# Minibinder variants against a DUF4116 domain-containing protein

The target was a DUF4116 domain-containing protein from Clostridioides.

Target sequence: MSQKESDLLRVKVDGLYLRNIVKQDHDICMEAVRENGIALFWVKEQTSEICIEAIKQNGEALEYVEEQTEEMCLIAVKQNGNALRYVKEQTEEMCLIAVKQNGNALKYVNKQTREICLEAIIQDFNAFNFIKWSDLEVPSNDLIGMFIKLTFKSREKEIL

Starting minibinder: MSKTREELKELAIEMIKLVLGPNADPEELQEVVDEAESYIDNDTDLEDLEIAVEFFYDIAKALQ

Co-folded model of the target and the binder:
């Protein structure tokens, strides 16, 4: 059995074995990240194809991408809304996709907008707790407090 | 186009009705409406009021 054949068999079982491989050719990297997207951390020479395969396996592999593209970020947040926390340059589209997938991803949105908050709350009311009121320029704590009281009172009755 | 204070009051009342539902106790509904009208009539900056009322109305409507 050749060294390449042996290395391929090992990374198909455990993608993190890539850390021990001296000659990382494309096939070995691809099989490693297909088995475990986090193996991207050990990839010496990242290509878009390898990064995208890693992200498809695990959206949080985005953390280890050296040069993020919009395509990579969109794939990551579509796969796992929490991957938004690793996006270096968030767009509104990425944020909307992330919170529609997981409303609690709102806590990772750098610049919240009214639309992003609304979509997060539609997905999961718990996202209400992550609203950055200063981002929304909602100006009066008395008004916010009154409407929170109304909203909480209604939900308290439904929960109990 | 900006809304008038009276238009915002009506929107807040509609929001309250959505939140409490069609089977709400009439006395509870009136209490909440009175409290909301008091805040709105209290010379709150109209631009600030519009932002807050419209946001919470959208929340109330979306949760139906």

All structures and binding outcomes here were predicted by computation, and none was measured in an experiment.

1. The first candidate carried L49P in helix 3 of the binder, where the leucine had rested against target L143. After this substitution, the binder showed a large loss in predicted affinity relative to the starting design, which remained the baseline. The variant could not be placed on the target with confidence, so its contacts were unknown. Proline lacks the backbone hydrogen that a helical hydrogen bond needs, and it may have distorted helix 3 as well as removing a hydrophobic contact.

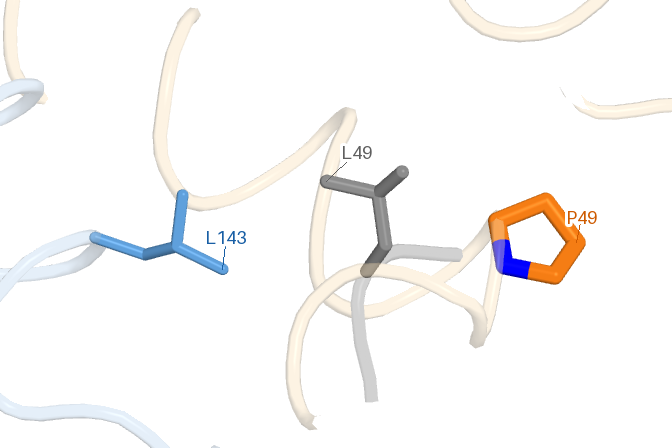
L49P is laid onto the earlier design's pose near target L143, with the old side chain in gray, the new one in orange and the target residue in blue. Throughout, dashed lines are the polar contacts of just the one model drawn; some don't hold up in repeat predictions, and the text doesn't count them.

2. A52R replaced a small helix 3 residue that lay against target L143 and F147. Predicted binding deteriorated sharply versus the baseline, and the alanine was kept. No reliable bound arrangement emerged for this candidate. The likely explanation was that a long, charged arginine could not fit where a methyl group had met a hydrophobic surface.

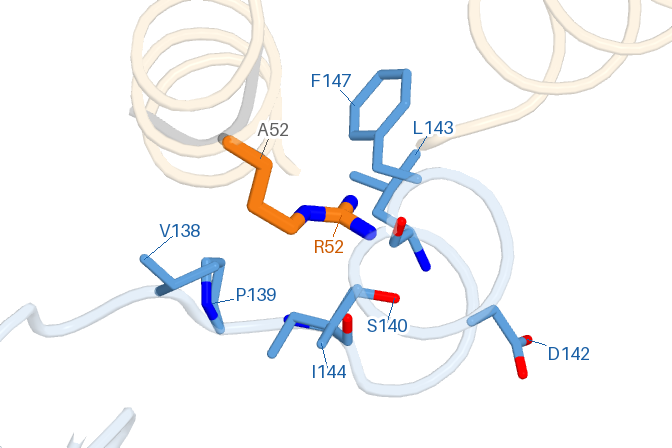
A52R is laid onto the earlier design's pose among target residues including V138, L143, I144 and F147.

3. I16F changed a helix 1 isoleucine that only grazed target L150. With phenylalanine present, the binder's modelled hold on the target stayed about the same, and the substitution was not carried forward. The ring reached target L143, M146, F147 and L150, while binder V19 and L20 gained contact with target L150. In helix 3, however, binder A52, V53 and F56 lost their respective contacts with target L143, F147 and F128. The gains on one helix may have been offset by the losses on the other.

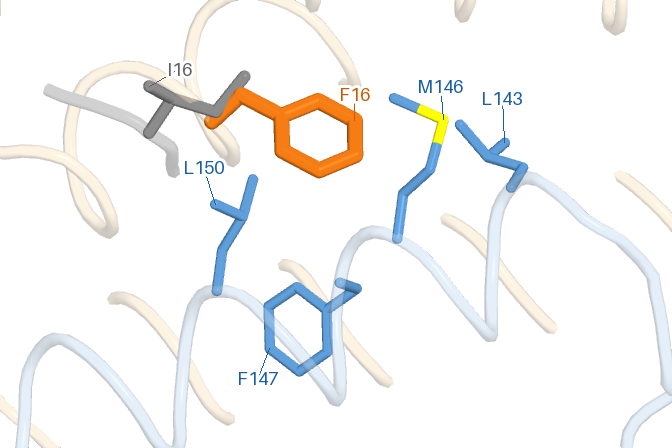
I16F is shown with target L143, M146, F147 and L150.

4. V19L lengthened a helix 1 residue whose backbone had formed a hydrogen bond to target S154. Introducing it greatly raised predicted binding, and this candidate became the baseline. The leucine packed against target L150, T151 and S154. Elsewhere, binder A52 and F56 gained contact with target I144, A52 left target L143, and binder E35 replaced Y39 against target M146. Leucine probably reached a surface that valine was too short to cover, and its greater preference for helices may also have helped.

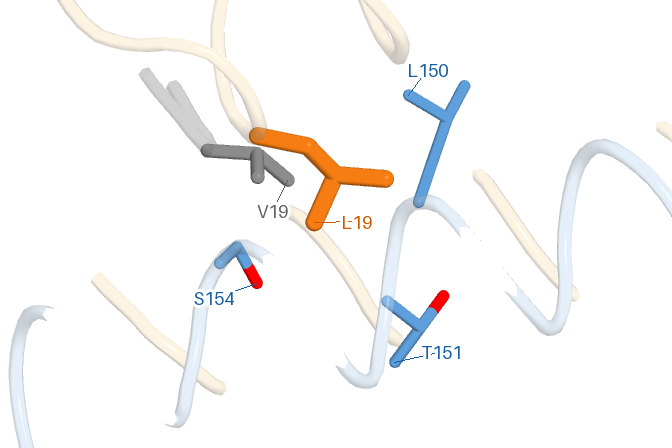
V19L is shown with target L150, T151 and S154.

5. V53F put an aromatic ring in place of a helix 3 valine that had touched target F147. After the substitution, the binder showed a loss in predicted affinity, so the baseline stood. The phenylalanine lay against target L143 and M146 instead. Binder L19 and L20 picked up contacts, but along helix 3, I51, A52 and F55 parted from target E137, I144 and L118, respectively. The added bulk seemed to have shifted the way this helix sat on the target.

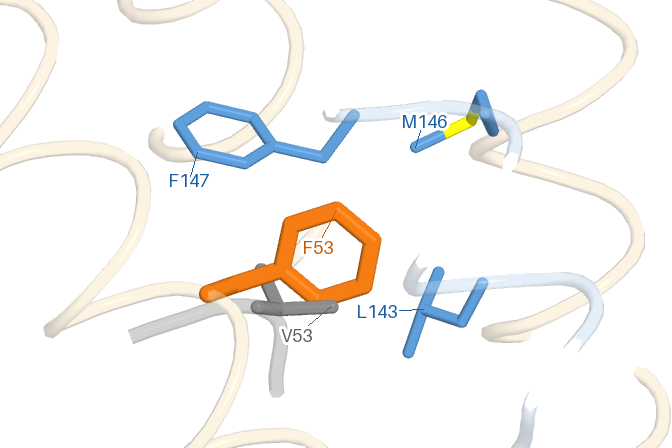
V53F is shown with target L143, M146 and F147.

6. L63E altered the end of helix 3, where the leucine had packed against target F125 and R155. Computed binding deteriorated greatly, and the candidate was set aside. The glutamate still touched target F125 and made a hydrogen bond to target S154, but it also sat close to the negatively charged target E158. Repulsion between the like charges, together with a poorer match to the aromatic ring, probably outweighed the new bond.

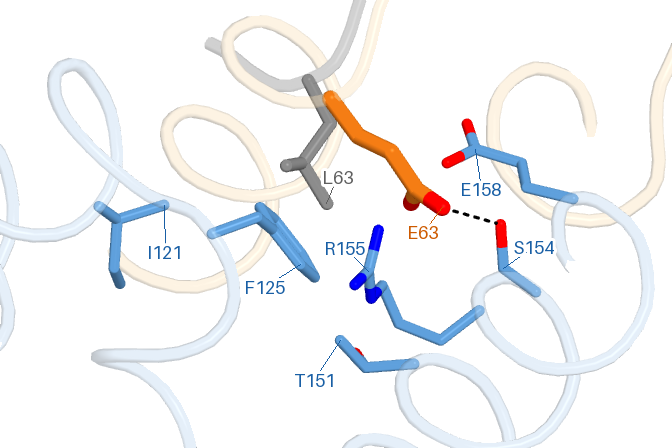
L63E is shown with target residues including F125, S154, R155 and E158.

7. L19K exchanged the helix 1 leucine lying on target L150, T151 and S154 for a lysine. With lysine present, the predicted hold on the target loosened considerably, and leucine was retained. The lysine touched target T151 and F152 but no longer L150 or S154. Binder A52 and F56 also moved off target I144, gaining F147 and T151, respectively. The result suggested that length alone was not enough here, and that the site preferred a branched hydrophobic tip to a charged one.

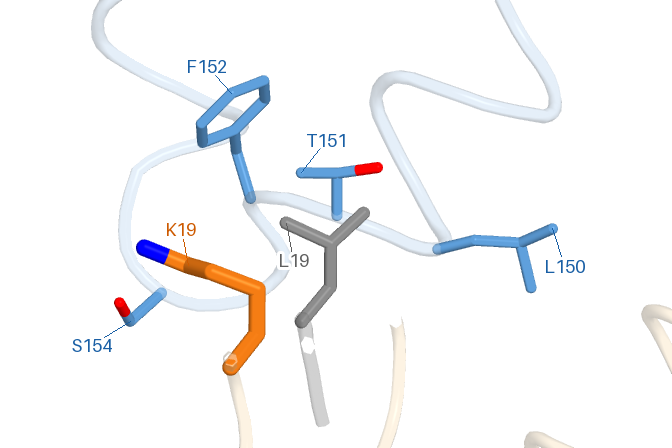
L19K is shown with target L150, T151, F152 and S154.

8. I16V removed one carbon from the helix 1 isoleucine, which in this baseline rested on target L150. Introducing it lowered predicted binding, and the baseline was unchanged. Valine still reached target L150. Binder E28 gained a salt bridge to target K157 and binder Y39 met target M146, while binder I51 lost target E137. These contacts did not clearly explain the decline, though the smaller side chain may have filled the space less well.

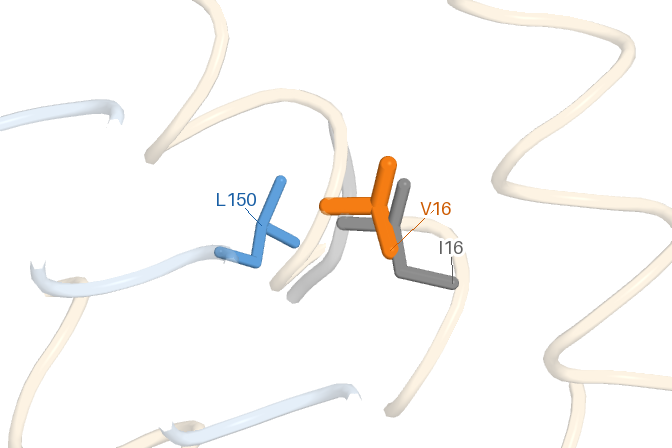
I16V is shown with target L150.

9. I51E placed an acid at a helix 3 position that had leaned on target E137 and V138. After the substitution, predicted affinity was roughly on a par with the baseline, which kept its isoleucine. The new residue gave up that packing and formed a backbone hydrogen bond with target R114. Binder V32 and L49 gained contacts with target M146 and L143, while binder A52 and F55 lost target I144 and L118. The isoleucine's packing appeared to be dispensable, or at least replaceable.

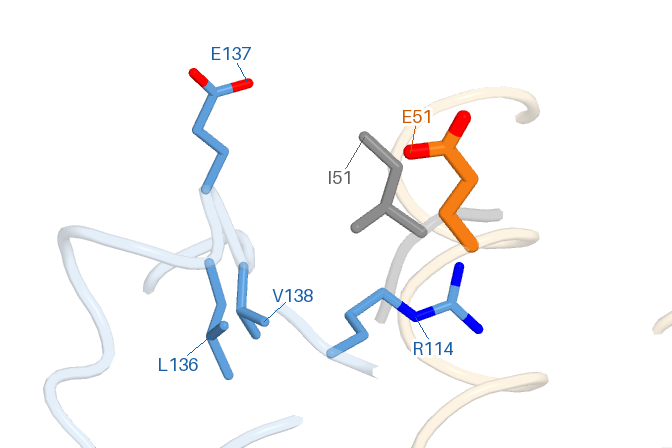
I51E is shown with target R114, L136, E137 and V138.

10. F56I replaced a helix 3 phenylalanine that had nestled among target F128, W133, I144, F147 and I148. Modelled binding deteriorated steeply versus the baseline, and the substitution was dropped. Isoleucine touched only target L143 and F147, and the neighboring binder F55 lost its contact with target C117. Although still hydrophobic, the shorter side chain probably could not fill this pocket or meet its aromatic walls as the ring had.

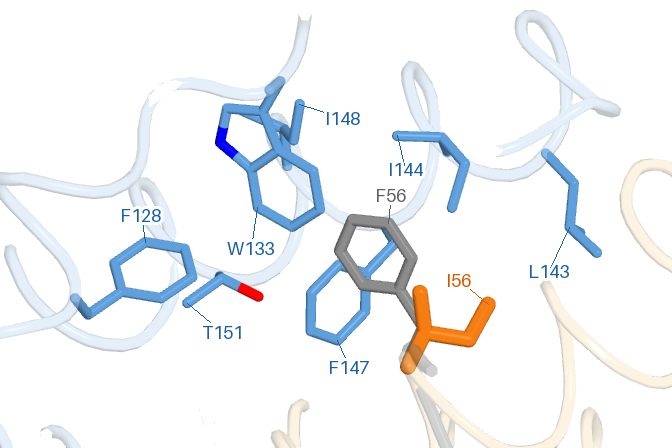
F56I is shown with target residues including F128, W133, L143, I144, F147 and I148.

11. D48N swapped a helix 3 aspartate, which sat against target P139, for its neutral amide counterpart. With asparagine present, the predicted hold on the target tightened, and V19L/D48N became the baseline. The new residue touched the same proline and no contacts changed elsewhere, so the contacts alone did not account for the gain. One possibility was that removing a negative charge eased repulsion from the nearby target E137.

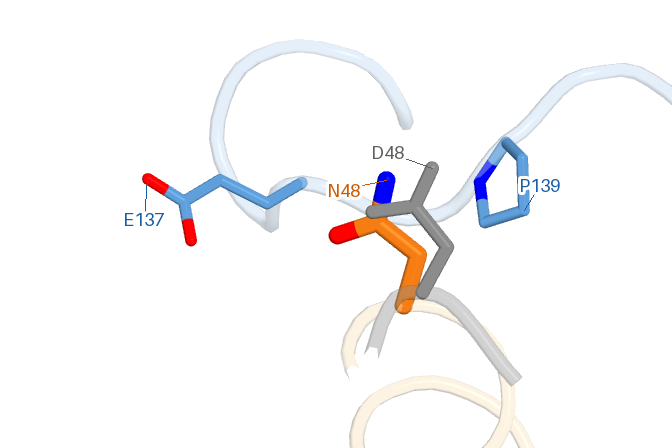
D48N is shown with target E137 and P139.

12. I16A cut the helix 1 isoleucine on target L150 back to a methyl group. Introducing it greatly lowered computed binding, and the isoleucine stayed. Alanine only brushed target L150, binder L19 lost target T151, and the salt bridge between binder D58 and target R114 disappeared. Since valine had cost less and phenylalanine had been tolerated in the starting design, position 16 seemed to need hydrophobic bulk, perhaps partly to support the binder residues around it.

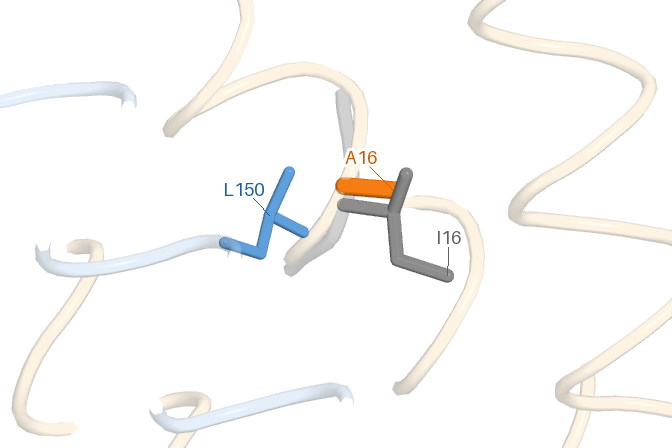
I16A is shown with target L150.

13. S38D changed a helix 2 serine that had no consistent contact with the target. After the substitution, the binder showed about the same predicted affinity as the baseline, and the serine was kept. Aspartate likewise made no lasting contact. Binder V32 gained target M146, and binder D58 lost its salt bridge to target R114. Position 38 probably lay too far from the interface for the charge to matter, and that salt bridge did not appear essential.

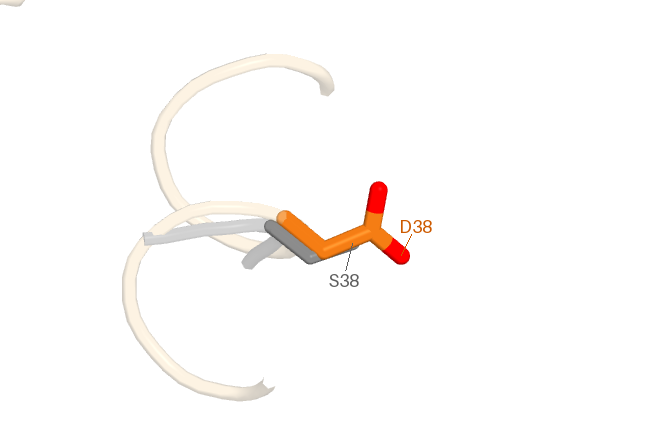
S38D is shown with no target residue close enough to be drawn.

14. L20D put an acid in place of a helix 1 leucine that had pressed against target L150. Predicted binding deteriorated severely, leaving the baseline as it was. The aspartate scarcely reached target L150, binder L19 lost target T151, and binder E54 lost its salt bridge to target R114. A short, charged side chain was probably a poor partner for the target's leucine, and aspartate's low preference for helices may have added to the cost.

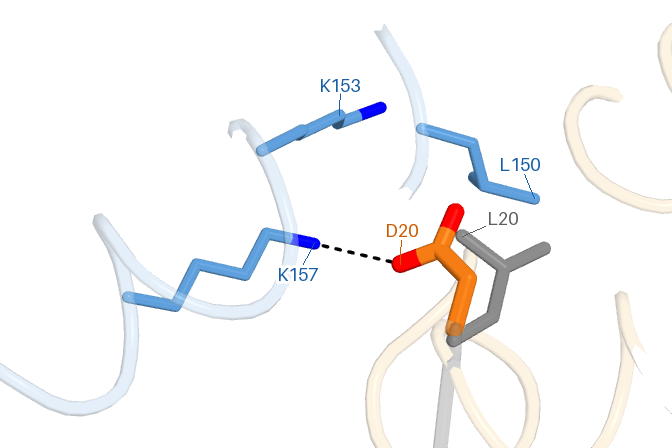
L20D is shown with target L150, K153 and K157.

15. L19N replaced the binder leucine on target L150, T151 and S154 with a polar residue of similar size. With asparagine present, the modelled hold on the target loosened greatly, and the candidate was not kept. The asparagine formed hydrogen bonds to the backbone of target L150 and T151 but packed only against T151, and binder A52 lost target I144. As with lysine, polar chemistry apparently could not make up for leucine's nonpolar coverage.

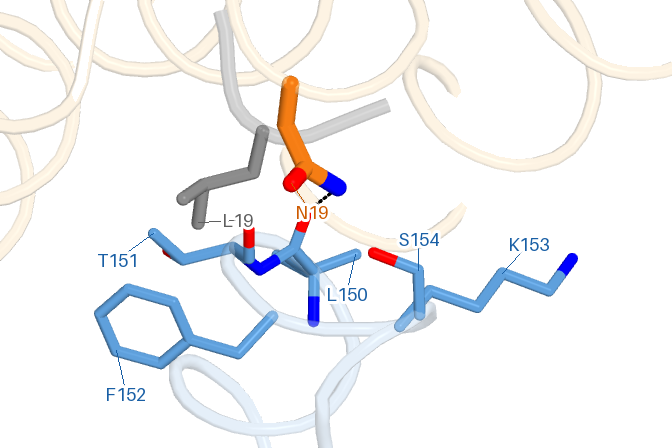
L19N is shown with target L150, T151, F152, K153 and S154.

16. A36I enlarged a helix 2 alanine that had made only glancing contact with target L143 and M146. Introducing it lowered predicted binding, so the alanine remained. Isoleucine packed against target L143, M146 and F147, and binder L19 gained a backbone hydrogen bond to target S154. The added contacts did not explain the loss, although the larger side chain may have crowded a space that suited alanine.

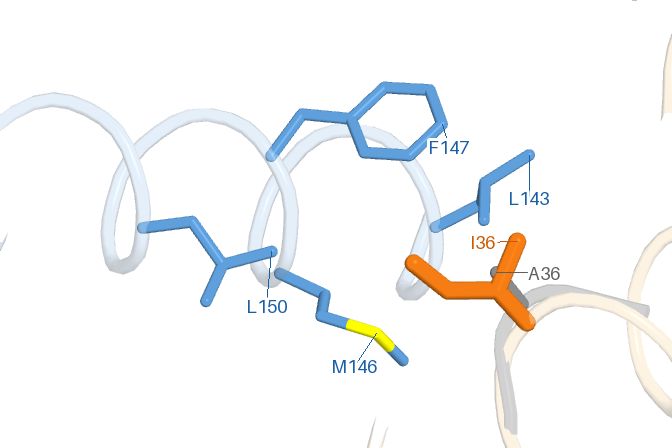
A36I is shown with target L143, M146, F147 and L150.

The best design overall was V19L/D48N, from candidate 11. It was predicted to bind far better than the starting design, and its interface was modelled with confidence.

Final sequence: MSKTREELKELAIEMIKLLLGPNADPEELQEVVDEAESYIDNDTDLENLEIAVEFFYDIAKALQ

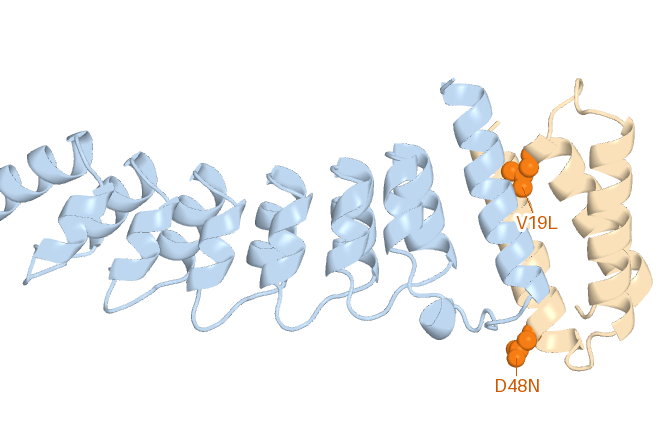
The whole final complex is shown with the target in pale blue, the binder in pale orange and the side chains changed by V19L/D48N as orange spheres.

The predictions favored a largely hydrophobic interface centered on binder helix 3. Position 56 did best with an aromatic ring in the pocket of target F128, W133, I144, F147 and I148. Small nonpolar side chains suited positions 52 and 53, leucine suited position 63 beside target F125, and neutral asparagine was preferred to aspartate at position 48. In the final model, binder F55 also lay in a broad patch including target C117, I131 and W133, binder I59 and A62 covered target I121 and I122, and binder E54 and D58 paired with target R114, although none of these positions was varied.

On helix 1, the predictions favored sizeable hydrophobic residues around target L150: isoleucine at position 16 and leucine at 19 and 20. They disfavored shrinking any of these or placing polar or charged residues at 19 or 20. They also went against proline at 49, arginine at 52, glutamate at 63 near target E158, and extra bulk at 36 or 53, even where it added contacts. Binder positions 38 and 51 were more permissive, each accepting an acidic side chain with little predicted effect.